Researcher: The target is a Carrier domain-containing protein from Dictyostelium: MGKIDKSKNEEKLKKIIAKYLGTKIEKIELSTLITNTAETRPYGKLFELYAKIEKEFDIQVPVEDMDKIKTVLNCLNYINYHQEN

The starting antibody Fv, numbered sequentially along each chain, is: VH: DVQLQESGPSLVKPSQTLSLTCSVTGDSITSGAWSWIRKFPGNRLEYMGYVAYKDKTAYNPSLKSRISITRDTSKNQYYLDLNSVTTEDTATYYCANLDYDYWGQGTLVTVSA VL: DIVLTQSPATLSVTPGNSVSLSCRASQSVGKNLHWYQQKSHESPRLLIKFATTLESGIPSRFSGSGSGTDFTLSINSVETEDFGMYFCQQDGNFRFTFGGGTKLEIK

Modeller: All structures and changes in binding here are predictions, not measurements.

Researcher: What does N to Y at light position 93, in CDR-L3, do?

Modeller: Computed binding is essentially unchanged, so the starting design remains the baseline. Asparagine only grazes target D67, whereas tyrosine rests against it. Elsewhere, heavy K54 loses its salt bridge to target E54.

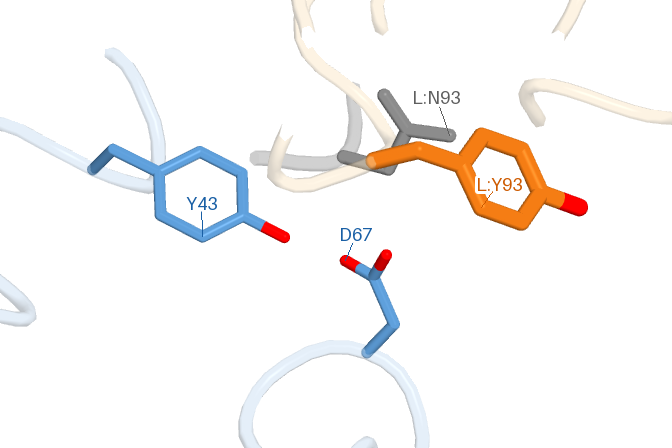
Light N93Y beside target Y43 and D67, with the old side chain gray, the new one orange and target residues blue. These views use one predicted model apiece and draw its polar contacts as dashes; some don't hold up in repeat predictions, and the text doesn't count them.

Researcher: And N to K at light position 32, in CDR-L1?

Modeller: It ranks level with the baseline. Faint contacts with target T35, T37 and T40 give way to an equally faint one with Y43, so neither side chain seems to contribute much.

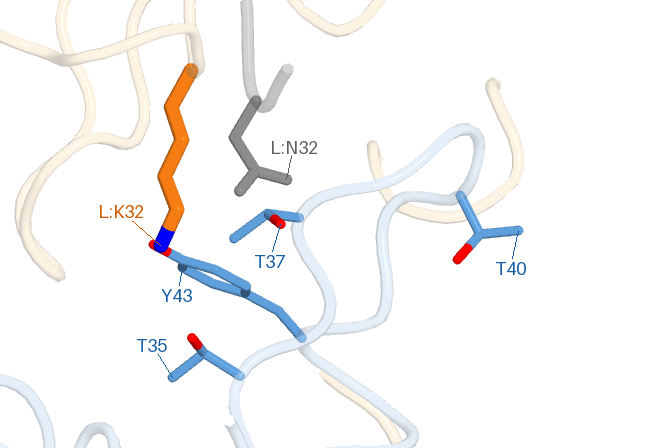
Light N32K with target T35, T37, T40 and Y43.

Researcher: How about Y to R at heavy position 50, in CDR-H2?

Modeller: Predicted binding is weaker. Both residues lie against target F47, but a charged side chain probably suits that hydrophobic ring less well. Although some packing appears elsewhere, heavy K54 loses its salt bridge and heavy K56 leaves target V63.

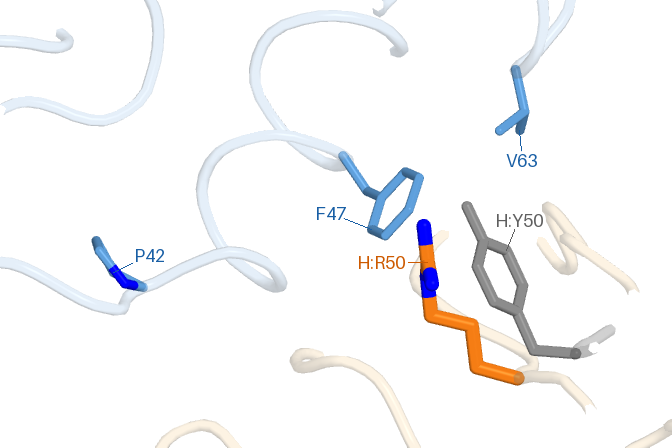
Heavy Y50R with target P42, F47 and V63.

Researcher: What about N to L at light position 93?

Modeller: The predicted ranking holds steady. Like tyrosine, leucine makes fuller contact with target D67, but a nonpolar group presumably has little to offer an aspartate.

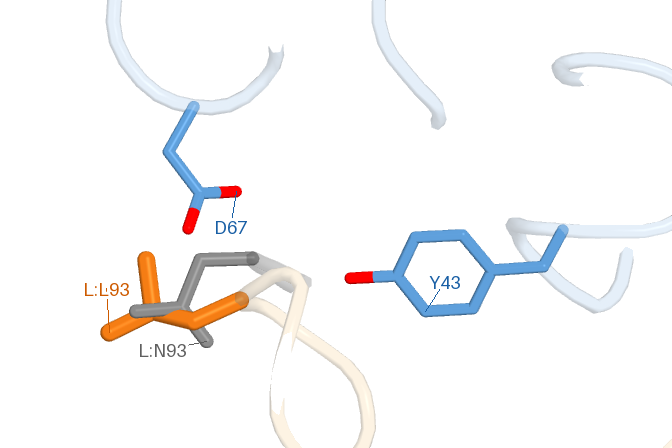
Light N93L with target Y43 and D67.

Researcher: What happens with A to W at heavy position 33, in CDR-H1?

Modeller: Computed binding goes down. Tryptophan meets the same target rings as alanine, Y43 and F47, and heavy D99 gains contact with target P42. The contacts don't explain the drop, though the bulky indole may be crowded.

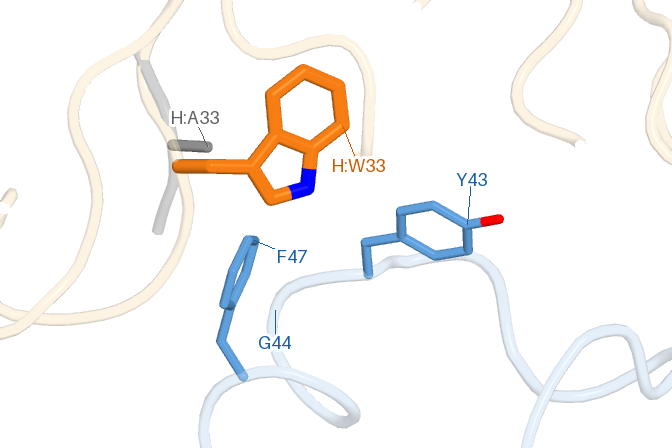
Heavy A33W with target Y43, G44 and F47.

Researcher: And A to K at that position?

Modeller: Predicted binding is far weaker, and no reliable bound arrangement emerges, so the new contacts are unknown. Taken with tryptophan, this suggests the space beside target Y43 and F47 suits something small and uncharged.

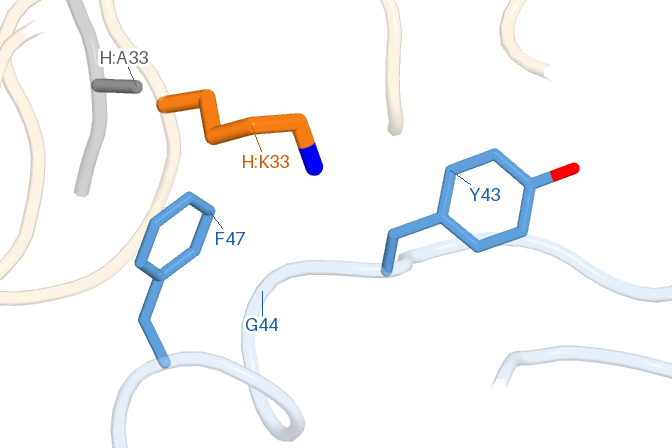
Heavy A33K with target Y43, G44 and F47.

Researcher: What does L to F at heavy position 98, in CDR-H3, do?

Modeller: It scores alongside the baseline. Leucine touches target Y43 and makes a backbone hydrogen bond to R41. Phenylalanine spreads across Y43, G44 and F47 but lacks that bond, so the effects may cancel.

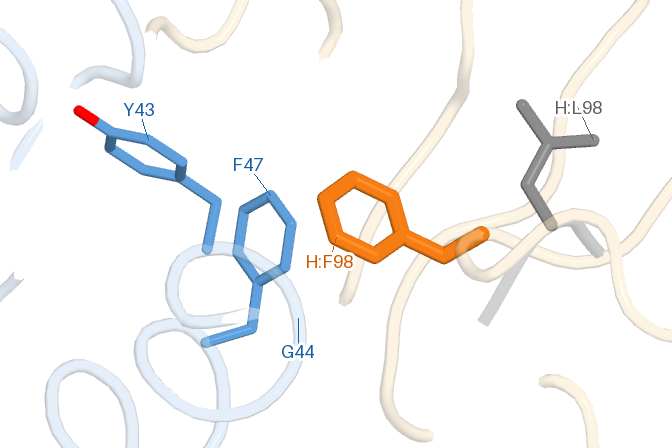
Heavy L98F with target Y43, G44 and F47, the old binder overlaid on the new pose.

Researcher: Suppose one step combines Y to K at heavy position 50 and Y to E at heavy position 53?

Modeller: The pair ranks lower. Lysine still touches target F47. Heavy Y53 lies against target F47 and A51 and hydrogen-bonds to E54, while glutamate keeps only A51 of these and brings its negative charge near target E48. Heavy K54's salt bridge also goes. Repulsion is plausible, but either substitution could be responsible.

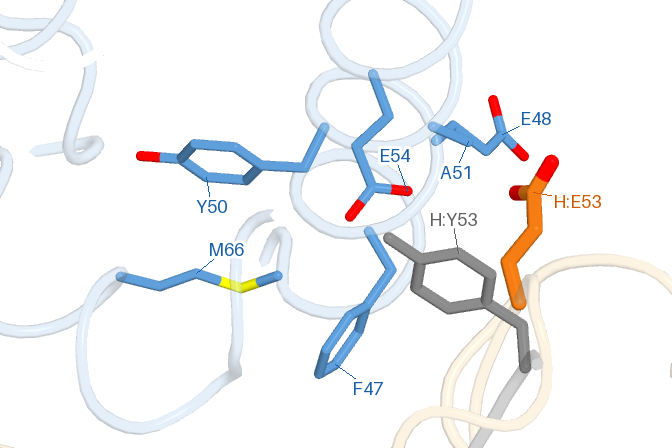
Heavy Y53E with target F47, E48, Y50, A51, E54 and M66.

Researcher: How about K to G at heavy position 54, in CDR-H2?

Modeller: Computed binding goes up, and this becomes the baseline. Lysine's salt bridge to target E54 disappears and glycine makes no lasting contact, so the contacts don't explain the gain. Perhaps glycine lets the loop turn more comfortably.

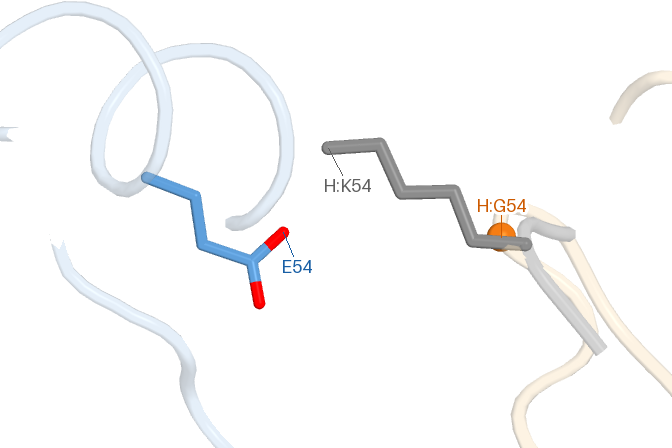
Heavy K54G with target E54.

Researcher: And A to I at heavy position 52, in the same loop?

Modeller: It is predicted to bind more tightly and joins G54 in the baseline. Alanine touches only target F47, while isoleucine also reaches V63, probably filling hydrophobic space between them. Heavy K56 trades contact with target M66 for a hydrogen bond to Q60.

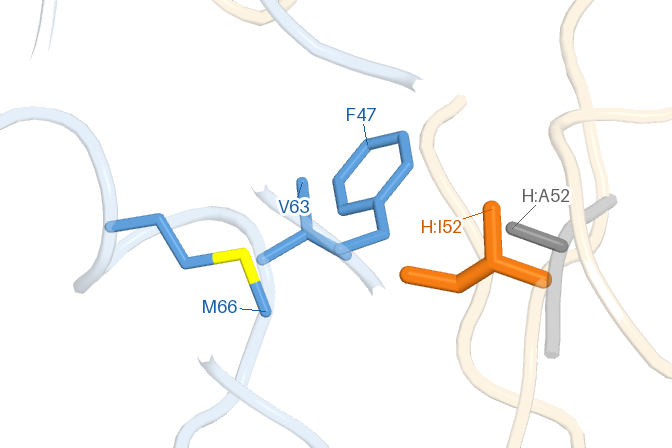
Heavy A52I with target F47, V63 and M66.

Researcher: What about D to E at heavy position 99, in CDR-H3?

Modeller: Predicted binding stays about the same. Aspartate skims target R41 and G44, while the longer glutamate rests on Y43 with a backbone hydrogen bond. Heavy A33 also gains contact with that tyrosine, but light D91 and F94 lose theirs, which looks like an even trade.

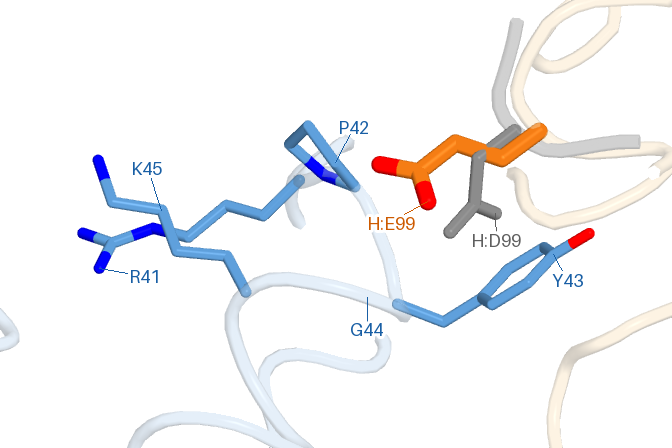
Heavy D99E with target R41, P42, Y43, G44 and K45.

Researcher: And N to S at light position 93?

Modeller: It ranks even with the baseline. Serine turns a glancing contact with target D67 into a hydrogen bond, while light D91 and F94 lose their hold on target Y43. Ring, aliphatic chain and hydroxyl all fare alike here, suggesting a tolerant position.

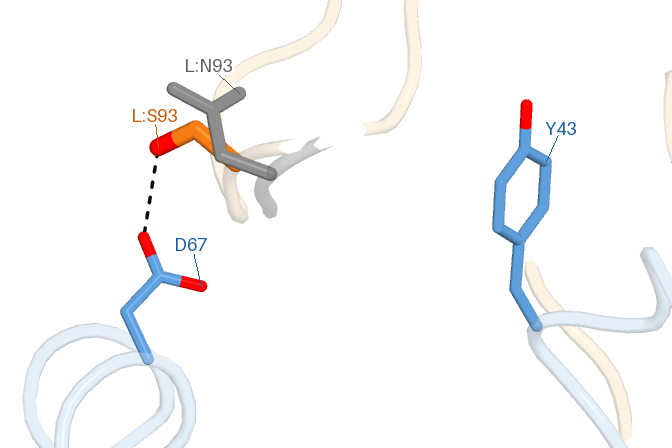
Light N93S with target Y43 and D67.

Researcher: What does Y to N at heavy position 100, in CDR-H3, do?

Modeller: Computed binding hardly moves. Neither residue makes sustained contact with the target, which probably explains the indifference.

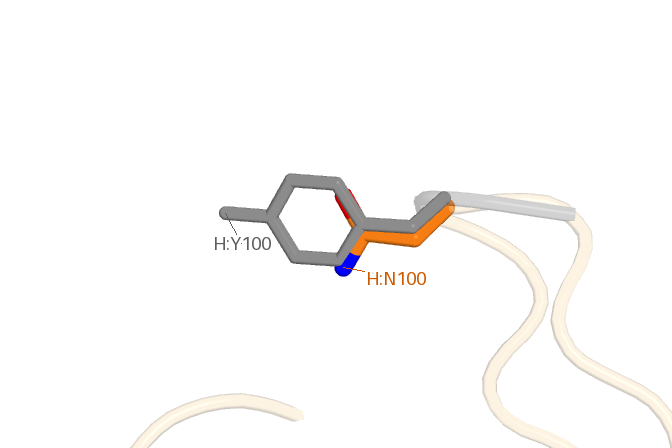
Heavy Y100N, with no target residue near enough to draw.

Researcher: How about K to N at light position 31 together with G to L at light position 92?

Modeller: There is no clear change in rank. In CDR-L1, asparagine brushes target A38, where lysine has no steady contact. In CDR-L3, leucine gives up glycine's faint touch on target Y43. Light N93 settles against target D67, while light F94 loses its backbone bond to D67 and its contact with V63.

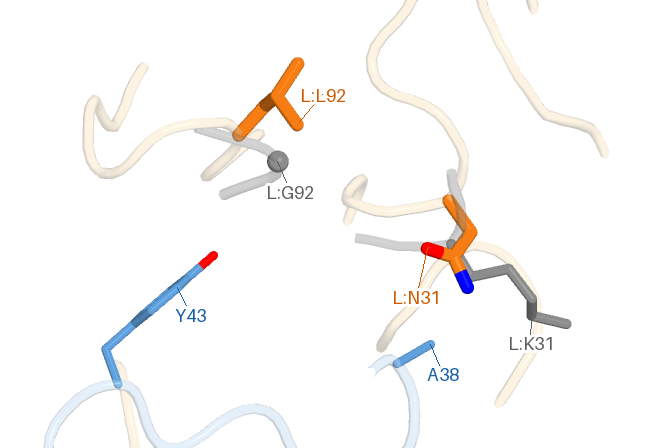
Light G92L and K31N with target A38 and Y43.

Researcher: And H to E at light position 34, in CDR-L1, with F to L at light position 94, in CDR-L3?

Modeller: The pair scores above the baseline, and both are carried forward. Histidine rests against target R41, but glutamate has no stable contact, so a new salt bridge isn't the evident cause. Leucine preserves phenylalanine's contacts with target Y43, L46, F47, V63, M66 and D67, including the backbone bond to D67. It may fit this largely hydrophobic patch more easily, but neither substitution can be credited alone.

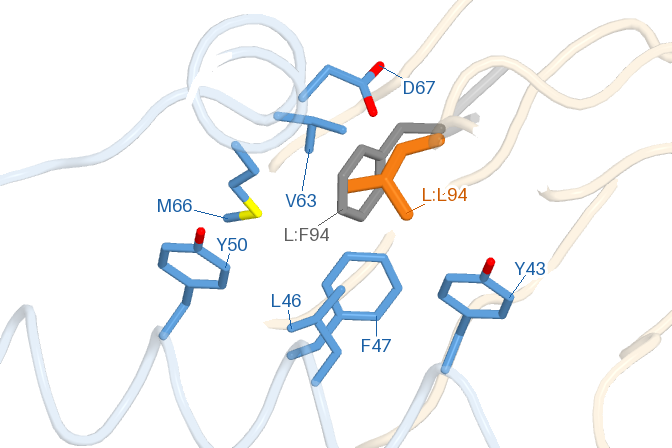
Light F94L with target Y43, L46, F47, Y50, V63, M66 and D67.

Researcher: What about Y to M at heavy position 50 with K to T at heavy position 56, both in CDR-H2?

Modeller: Computed binding goes down sharply. Methionine stays against target F47. Threonine merely grazes target V63, forfeiting lysine's salt bridge to E54 and hydrogen bonds to Q60 and the V61 backbone. The binder shifts: light G92 gains a backbone bond to target K70, but heavy I52 leaves target V63, and heavy Y53 loses its contact with target Y50 and bond to E54.

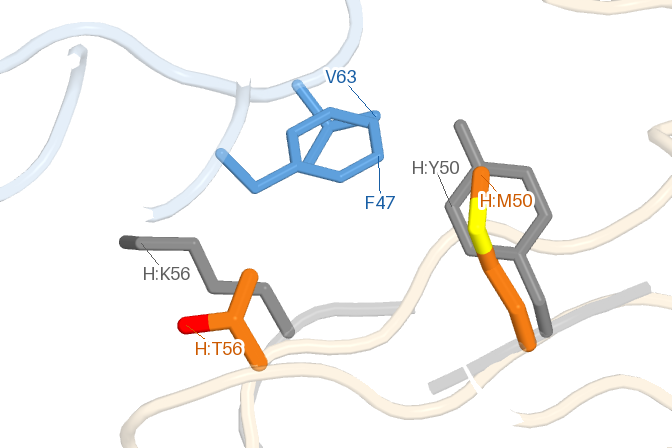
Heavy K56T and Y50M with target F47 and V63, the old binder overlaid on the new pose.

Researcher: And Y to I at heavy position 50 with K to H at heavy position 56?

Modeller: This design ranks far lower. Isoleucine keeps the contact with target F47, and histidine lies against V63 without any of lysine's polar bonds. Light L94 also loses target L46. Lysine's reach and charge probably matter, though both steps that replace it also remove heavy Y50, so the effects can't be separated.

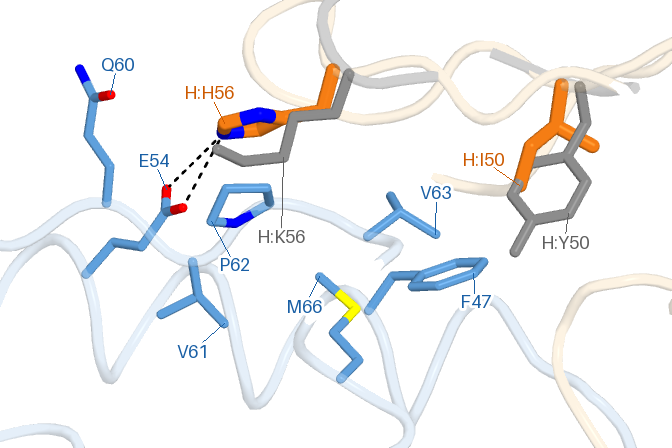
Heavy K56H and Y50I with target F47, E54, Q60, V61, P62, V63 and M66.

Researcher: Which design comes out best overall?

Modeller: The one carrying heavy A52I and K54G with light H34E and F94L. It is predicted to bind far more tightly than the start, with a confidently modelled interface: VH: DVQLQESGPSLVKPSQTLSLTCSVTGDSITSGAWSWIRKFPGNRLEYMGYVIYGDKTAYNPSLKSRISITRDTSKNQYYLDLNSVTTEDTATYYCANLDYDYWGQGTLVTVSA VL: DIVLTQSPATLSVTPGNSVSLSCRASQSVGKNLEWYQQKSHESPRLLIKFATTLESGIPSRFSGSGSGTDFTLSINSVETEDFGMYFCQQDGNLRFTFGGGTKLEIK

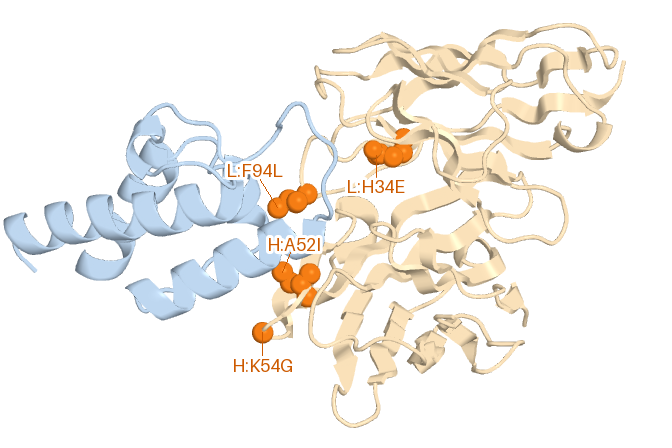
The whole complex, with the target pale blue, the binder pale orange and side chains that differ from the start as orange spheres.

Researcher: What does this target want from a binder?

Modeller: The predictions favor hydrophobic cover over the helical surface around target Y43, F47 and V63. That means small alanine at heavy 33, tyrosine at heavy 50, isoleucine at heavy 52, phenylalanine at light 96 and leucine at light 94, the last supported only alongside light E34. Heavy D99 and light D91 add hydrogen bonds at target Y43, and light F50 covers target A38 and E39.

Around target E54, they favor keeping heavy Y53 for packing and hydrogen bonding and heavy K56 for its long, positive side chain, with glycine at heavy 54. They argue against bulk or charge at heavy 33, a positive charge at heavy 50 and, less certainly, an acid near target E48. Light 32, light 93 and heavy 100 appear to offer little.